# Reading the interface between a minibinder and a RidA family protein

The binder covered a patch on a RidA family protein made of three parts: a loop near the N-terminus with exposed backbone and neighboring tyrosines, an arginine-rich helical stretch, and nonpolar side chains on a nearby strand. The binder, a 74-residue miniprotein, met this surface with its third and fourth helices and the adjoining loops.

Target sequence: MEMRTITSPEVPGTGPYYANAKELTGFSRLLYISGQIPETADGHVPPDFEDQARLVFGHIRSLLKAADMDVTNLVKLTIYLSDRQYRAALSRVRNENFAGHQFAMTIIITGIYDPIWLLEVEAVAAE

Starting binder sequence: MTPEERREEGIRRLRRAFNEVVEENPEEVARIAKPQTLLQVEDYFIERVDAKMGAPKLPPYYDVFLEMVRELRQ

In silico complex, binder last:
């Protein structure tokens, strides 16, 4: 599989933090990851945003591993964020989890199904 | 200090940190402020402003921070 970042001078640049578009060619598998929520396997939701974000990104990494993939297989993340105030902390935790890999990304500020969930993240990966 | 006074002090510290980031790399800031996405310009300042404020302190002031980013892009 090849994954290529697509850019255009007519579209604002993204710098090193994400990509405007990712093109896939010659892939054999697609993995669609449902929205991950900040709940542990035994049902605990930590109150702090960074703990929740680490848990959610950890779930994504665990699902990638279960599919014999890693973070370099990520094509796109869609991040639902409960409040703009968490934007800076989101960037820190995203970078510590996925540094060195630029995937396509959307961030939406929205109410989430359970109000104690401060974020939810769905993903697409490929090999 | 009252809650209002604490917020005003936090905003003063944010403005100082933000301005320091600009002053340290004015040519880089000019290169990114208009041609890159708001999301990218936010990320550039988030990392550098948090470092200057001594702890992650942006959350209660993010509205003010975002307006400063938008002003650069005007």
């Amino acid at each position: 599989m090849e994954m290529r970042t697509i850019t255009s001078p007519e579209v604002p640049g993204t710098g090193p933090y994400y990509a405007n578009a990712k093109e896939l060619t010659g892939f054999s598998r697609l993995l669609y990851i449902s929205g991950q929520i900040p709940e542990t396997a035994d049902g605990h939701v930590p109150p702090d945003f960074e703990d929740q974000a680490r848990l959610v990104f950890g779930h994504i990494r665990s699902l990638l591993k279960a599919a014999d993939m890693d973070v370099t297989n990520l094509v796109k993340l869609t991040i639902y964020l409960s409040d703009r105030q968490y934007r800076a902390a989101l960037s820190r935790v995203r970078n510590e989890n996925f540094a060195g890999h630029q995937f396509a990304m959307t961030i939406i500020i929205t109410g989430i199904y359970d109000p104690i969930w401060l974020l939810e993240v769905e993903a697409v990966a490929a090999e | 200090m009252t809650p209002e006074e604490r917020r005003e002090e936090g905003i003063r510290r944010l403005r100082r940190a933000f301005n320091e980031v600009v002053e340290e790399n004015p040519e880089e800031v000019a290169r990114i402020a208009k041609p890159q996405t708001l999301l990218q310009v936010e990320d550039y300042f988030i990392e550098r402003v948090d470092a200057k404020m001594g702890a992650p302190k942006l959350p209660p002031y993010y509205d003010v921070f975002l307006e400063m980013v938008r002003e650069l892009r005007q």

All structures and binding outcomes here were predicted by computation, and none was measured. Each variant made one change to the binder and was compared with the reference, meaning the best design up to that point.

## 1. Pro59Asp

Pro59Asp, in the loop between helices 3 and 4, was predicted to improve binding. Proline had only grazed target Gln85, whereas aspartate formed a salt bridge with target Arg92. That attraction apparently outweighed the cost of lying near another acid, target Glu50. Binder Tyr62 also gained contact with target Ala88, while binder Pro56 lost its packing against the arginine. This variant became the reference.

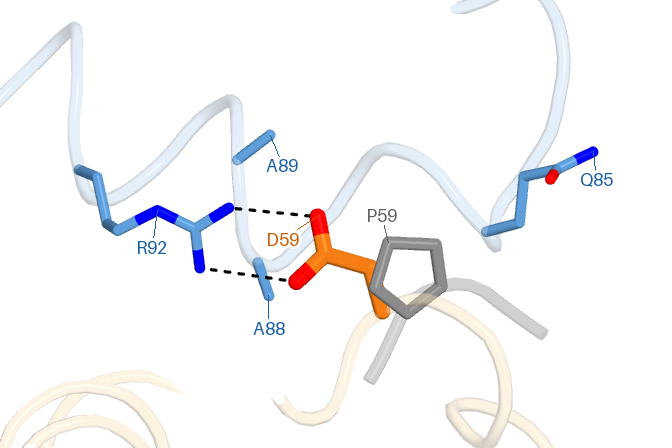
Pro59Asp, with the old side chain in gray, the new one in orange, and target Gln85, Ala88, Ala89 and Arg92 in blue. In every panel, a dashed line is a polar contact in that particular model; only those that persist from model to model count as bonds in the text.

## 2. Leu39Met

The helix 3 change Leu39Met left predicted binding about the same. Both residues rested against target Tyr18 and made a backbone hydrogen bond to target Arg87. Methionine also reached target Met105 and Ile107, but the cost of ordering a more flexible side chain may have cancelled any gain. The reference kept leucine.

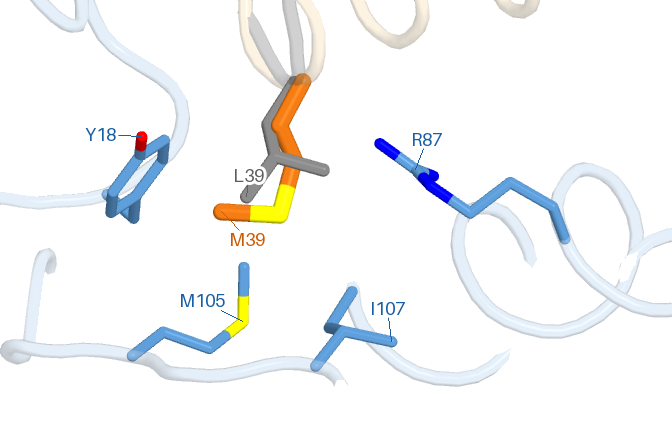
Leu39Met beside target Tyr18, Arg87, Met105 and Ile107.

## 3. Asp43Ser

Asp43Ser, also in helix 3, was predicted to be harmful. Aspartate had formed salt bridges with target Arg87 and Arg94 and a hydrogen bond with target Ser91. Serine kept the packing against target Tyr17, but replaced that polar network with just a hydrogen bond to Arg87. A short, neutral side chain presumably suited this positive patch less well, and new contacts from binder Gln36 and Glu47 did not compensate. Aspartate stayed.

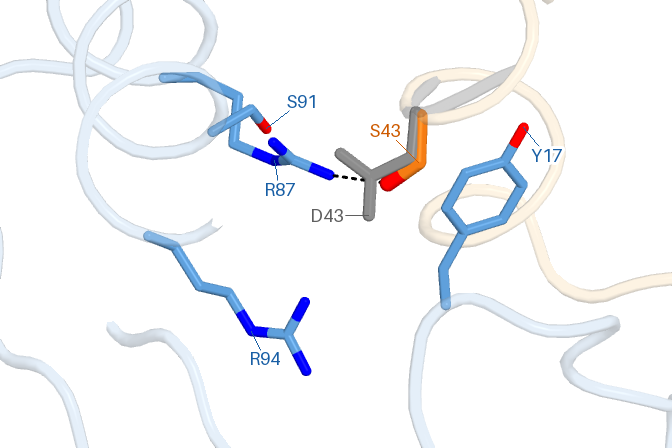
Asp43Ser among target Tyr17, Arg87, Ser91 and Arg94.

## 4. Thr37Met

In the loop before helix 3, Thr37Met was predicted to be harmless, though no improvement. Methionine preserved the packing against target Pro12 and the backbone-to-backbone hydrogen bond with target Gly13. It gave up threonine's hydrogen bond to target Tyr18, which suggested that this bond was dispensable. The change was not carried forward.

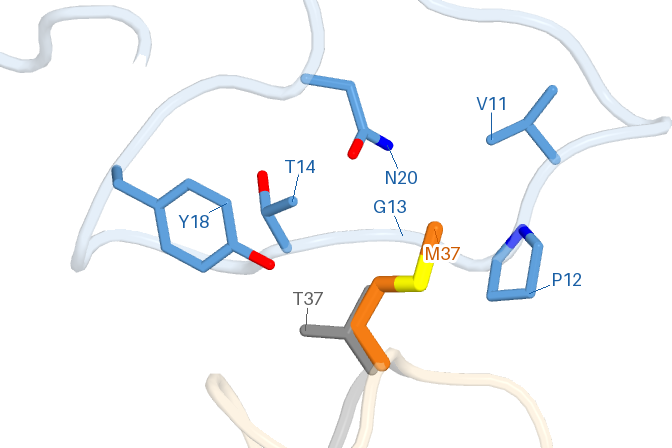
Thr37Met with target Pro12, Gly13, Thr14 and Tyr18.

## 5. Tyr44Phe

Predicted binding was weaker with Tyr44Phe in helix 3. Tyrosine had made only glancing contact with target Tyr17, and phenylalanine settled against it, so the contacts did not explain the loss. The missing hydroxyl may have mattered for solvation or for the binder's own structure. Tyrosine was retained.

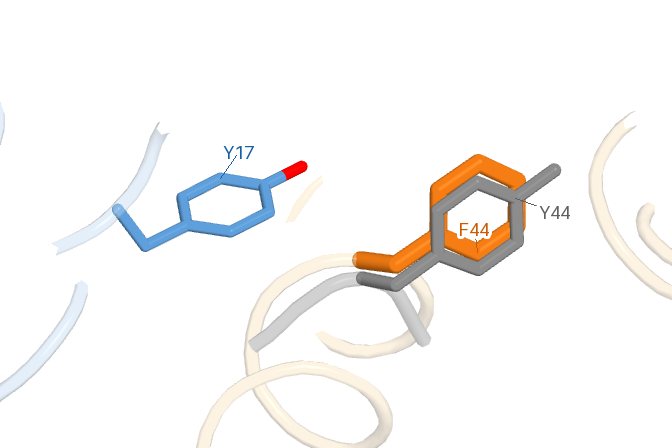
Tyr44Phe next to target Tyr17.

## 6. Asp59Met

Asp59Met was predicted to destabilize the complex severely. The loop aspartate had paired with target Arg92, something an uncharged methionine could not do. The variant could not be placed on the target with confidence, so its contacts were unknown, and the lost charge was only a likely explanation. The reference was unchanged.

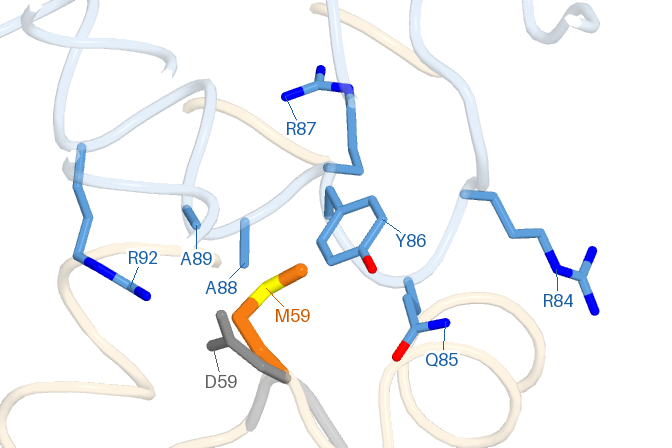
Asp59Met laid onto the earlier design's pose, near target Gln85, Ala88, Ala89 and Arg92.

## 7. Arg70Pro

Arg70Pro, in helix 4, was expected to hurt binding. The binder's arginine had sat close to target Arg84, so replacing it might have relieved some repulsion. Proline, however, lacks the amide hydrogen needed for helical hydrogen bonding and may have distorted the helix. No reliable bound arrangement emerged to check this, and the change was dropped.

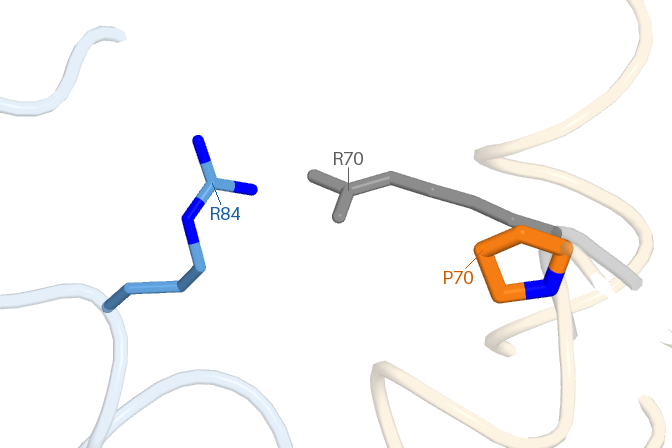
Arg70Pro and target Arg84.

## 8. Tyr44Arg

With Tyr44Arg, predicted binding was far weaker. Tyrosine had lain at the edge of target Tyr17, while the variant had no dependable position on the target. Losing the aromatic ring could have contributed, as could adding positive charge to a helix that faced several target arginines. The reference kept tyrosine.

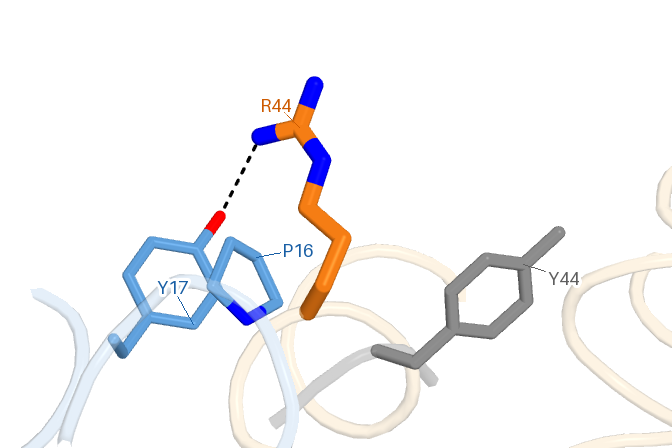
Tyr44Arg with target Pro16 and Tyr17.

## 9. Gln40Ala

Gln40Ala, early in helix 3, was predicted to stabilize the complex greatly. Glutamine had lain across target Thr14, Gly15 and Tyr17, whereas alanine touched only Thr14. Binder Tyr44 now packed against target Tyr17, although binder Glu47 lost its hydrogen bond to that residue and binder Ile46 lost contact with target Arg87.

A small side chain plausibly let the target loop fit more comfortably against the helix, and alanine's preference for helices may have added to the effect. A residue with more contacts was thus not necessarily the better fit. This variant, which also carried Asp59, became the reference.

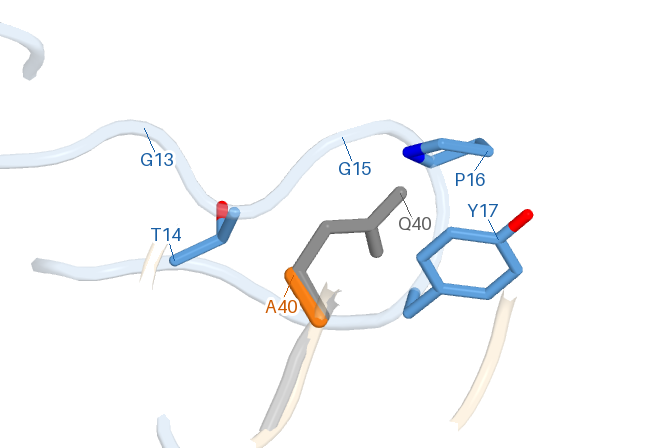
Gln40Ala against the target segment from Gly13 to Tyr17.

## 10. Pro56Gly

Pro56Gly, in the loop after helix 3, was predicted to be helpful. Proline had no persistent target contact in the reference, and glycine only brushed target Arg92, while binder Arg48 lost a hydrogen bond to target Tyr17. These contacts did not account for the gain. Glycine's freer backbone may have eased the positioning of the loop bearing binder Asp59. The change joined the reference.

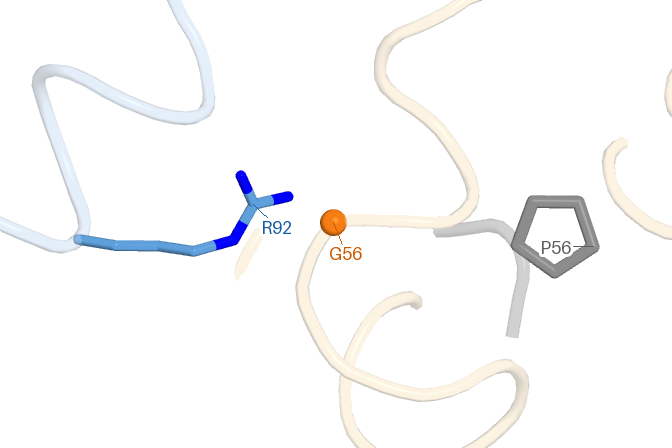
Pro56Gly near target Arg92, with the old binder laid onto the new pose.

## 11. Tyr44His

Tyr44His was predicted to impair binding. Histidine packed against target Tyr17, as tyrosine did in the reference, so no lost contact explained the result. Its smaller, more polar ring may have offered a poorer packing surface. The change was set aside.

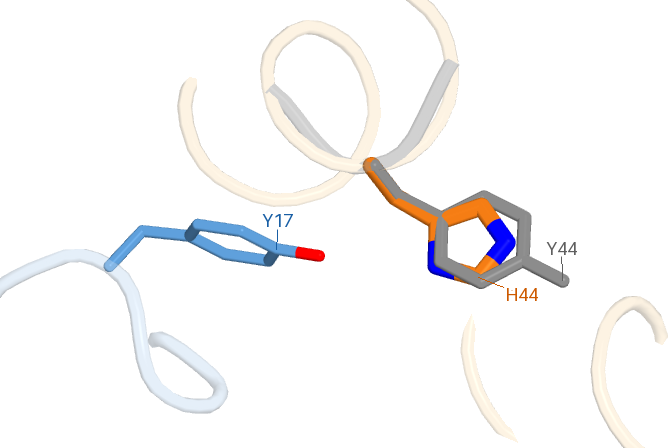
Tyr44His alongside target Tyr17.

## 12. Tyr44Phe with Ala40 and Gly56

Tyr44Phe, now made in a reference containing Ala40 and Gly56, was again expected to hurt. Either ring lay against target Tyr17, but the variant lost packing between binder Leu39 and target Ile107, and between binder Asp50 and target Arg92. The same outcome in both backgrounds suggested a role for the hydroxyl, even without an evident hydrogen bond to the target. Tyrosine stayed.

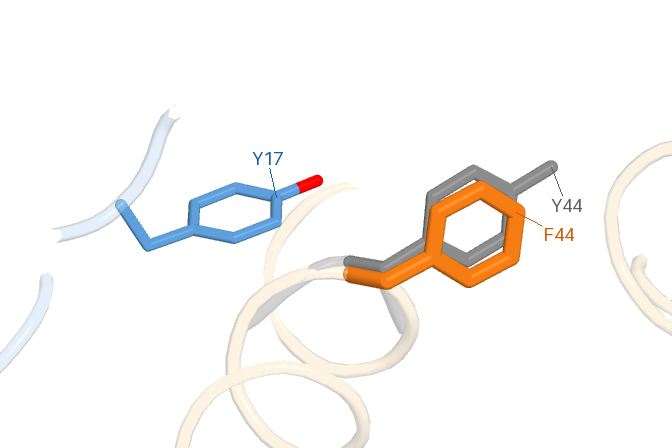
Tyr44Phe shown with target Tyr17.

## 13. Thr37Phe

Predicted binding became much weaker with Thr37Phe. Threonine had fitted against target Pro12, Gly13 and Tyr18, but the variant yielded no trustworthy model of the complex. Because methionine had been tolerated here, losing the hydrogen bond to target Tyr18 was unlikely to be the whole cause. More probably, the rigid ring crowded a site to which a flexible chain could adapt. Threonine was kept.

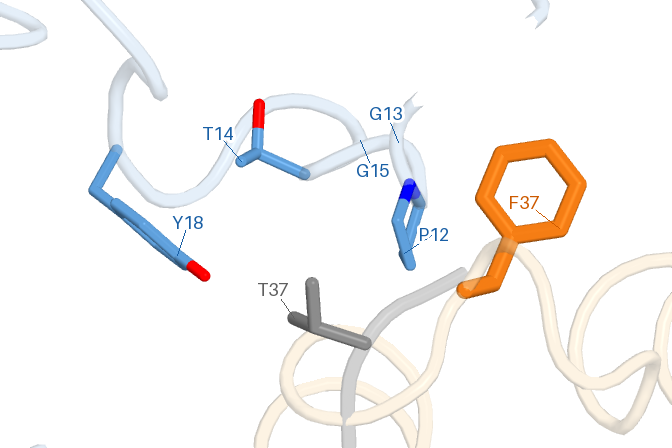
Thr37Phe beside target Pro12, Gly13, Thr14, Gly15 and Tyr18.

## 14. Tyr62Phe

In helix 4, Tyr62Phe was predicted to be neutral. Phenylalanine maintained the packing against target Arg84 and Arg87 and added contact with target Ala88. The ring appeared to be sufficient here, in contrast to binder position 44, where the same substitution had carried a predicted cost. The reference remained as it was.

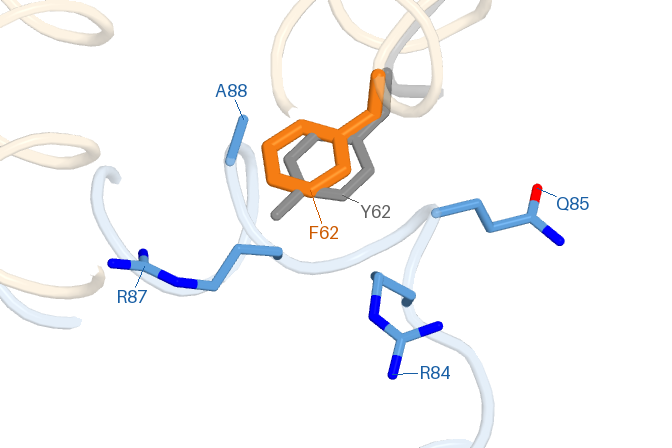
Tyr62Phe among target Arg84, Gln85, Arg87 and Ala88.

## 15. Asp59Ile

Asp59Ile was predicted to destabilize the complex. Isoleucine leaned on target Gln85, and the salt bridge to target Arg92 was gone. Packing shifted elsewhere too, with gains for binder Ile46 and Ala55 and losses for binder Leu39 and Asp50. Proline, methionine and isoleucine had all fared worse than aspartate, pointing to negative charge as the useful feature. Aspartate was retained.

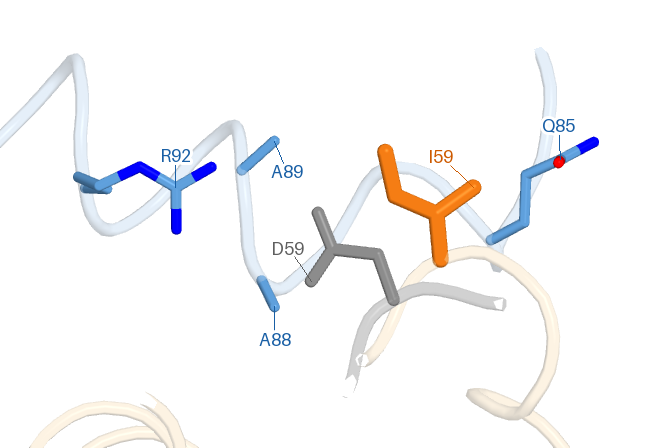
Asp59Ile with target Gln85, Ala88, Ala89 and Arg92.

## 16. Tyr44Met

Tyr44Met was predicted to be very harmful. Methionine still touched target Tyr17, but binder Glu42 lost its salt bridge with target Arg87, while binder Ile46 gained contact with target Ser91. The aromatic ring may have helped to seat helix 3, which would fit the larger losses with methionine and arginine than with phenylalanine and histidine. The change was not adopted.

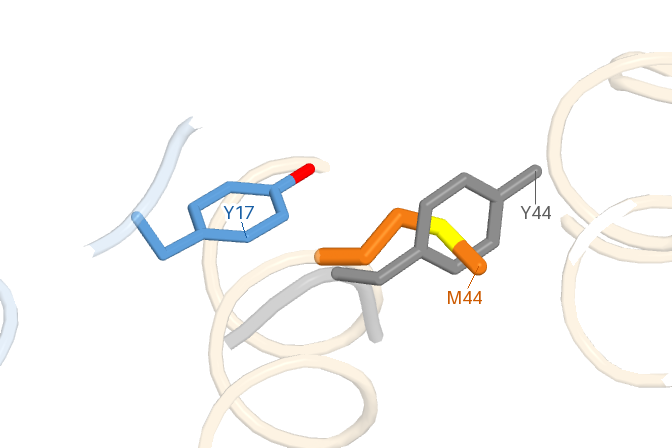
Tyr44Met next to target Tyr17.

## 17. Arg16Glu

The charge reversal Arg16Glu, in helix 1, made little difference to predicted binding. Neither residue had a lasting contact with the target, and binder Leu39 lost its packing against target Ile107 without evident cost. Added negative charge seemed to bring no benefit this far from the target's arginines. The reference kept Arg16.

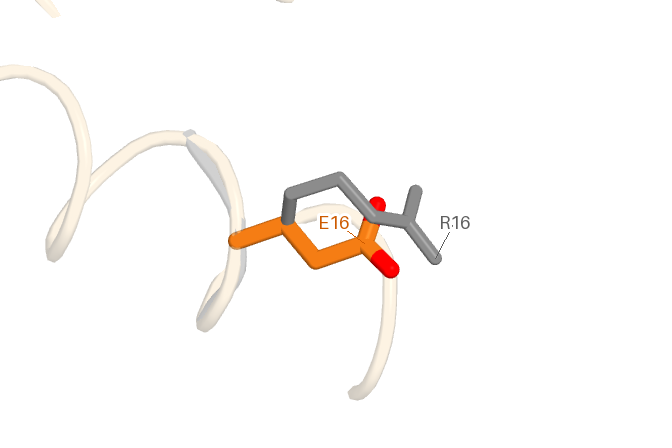
Arg16Glu, with no target residue close enough to be drawn.

## 18. Leu58Phe

Leu58Phe, in the loop before helix 4, was expected neither to help nor to hurt. Both side chains rested on target Ala88, so the larger ring found no new partner. The contact between binder Leu39 and target Ile107 again disappeared, suggesting that it was marginal. Leucine stayed.

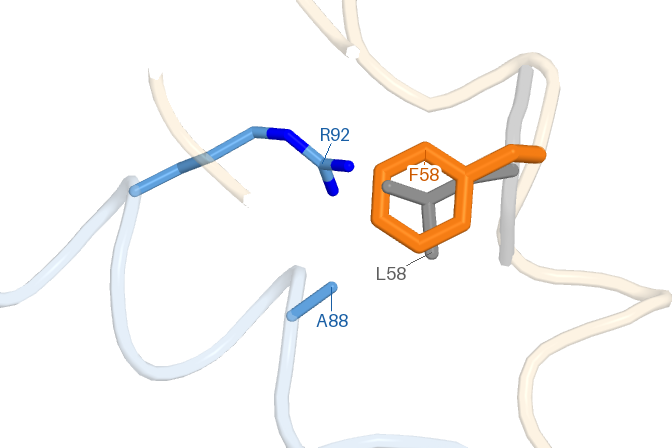
Leu58Phe near target Ala88 and Arg92.

## The final design

The best design overall was variant 10, which combined Gln40Ala/Pro56Gly/Pro59Asp. Its predicted binding was far stronger than that of the starting design, and its interface was modelled with confidence.

Final binder sequence: MTPEERREEGIRRLRRAFNEVVEENPEEVARIAKPQTLLAVEDYFIERVDAKMGAGKLDPYYDVFLEMVRELRQ

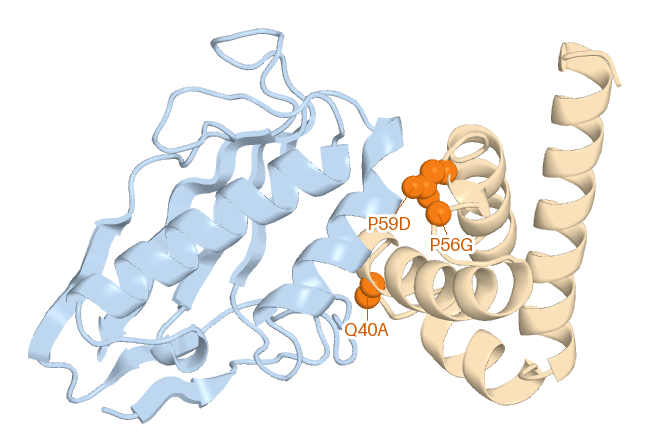
The whole final complex, with the target in pale blue, the binder in pale orange, and the side chains that differ from the start as orange spheres.

## What this target wanted from a binder

Opposite the target's arginines, the predictions favored well-placed acids. Binder Glu42 paired with target Arg87, binder Asp43 with target Arg87 and Arg94, and binder Asp50 and Asp59 with target Arg92. Variants supported the value of the charge at positions 43 and 59, while the case for 42 and 50 rested on modelled contacts.

Along the target's N-terminal loop, they favored a close steric fit. Binder Pro35 and Thr37 bonded through their backbones to target Gly13, and position 37 accepted threonine or methionine. A small alanine was preferred to glutamine at binder position 40, and tyrosine outperformed every replacement tried at position 44, against target Tyr17.

Nonpolar packing allowed more latitude: leucine or methionine at binder position 39, leucine or phenylalanine at 58, and tyrosine or phenylalanine at 62. Binder Ile46 and Leu66 completed this surface but were not varied. At loop position 56, glycine was favored over proline despite having almost no target contact.

The predictions argued against removing the binder's charge at 43 or 59, placing a bulky ring at 37, introducing proline into helix 4 at 70, and replacing Tyr44, especially with a non-aromatic side chain.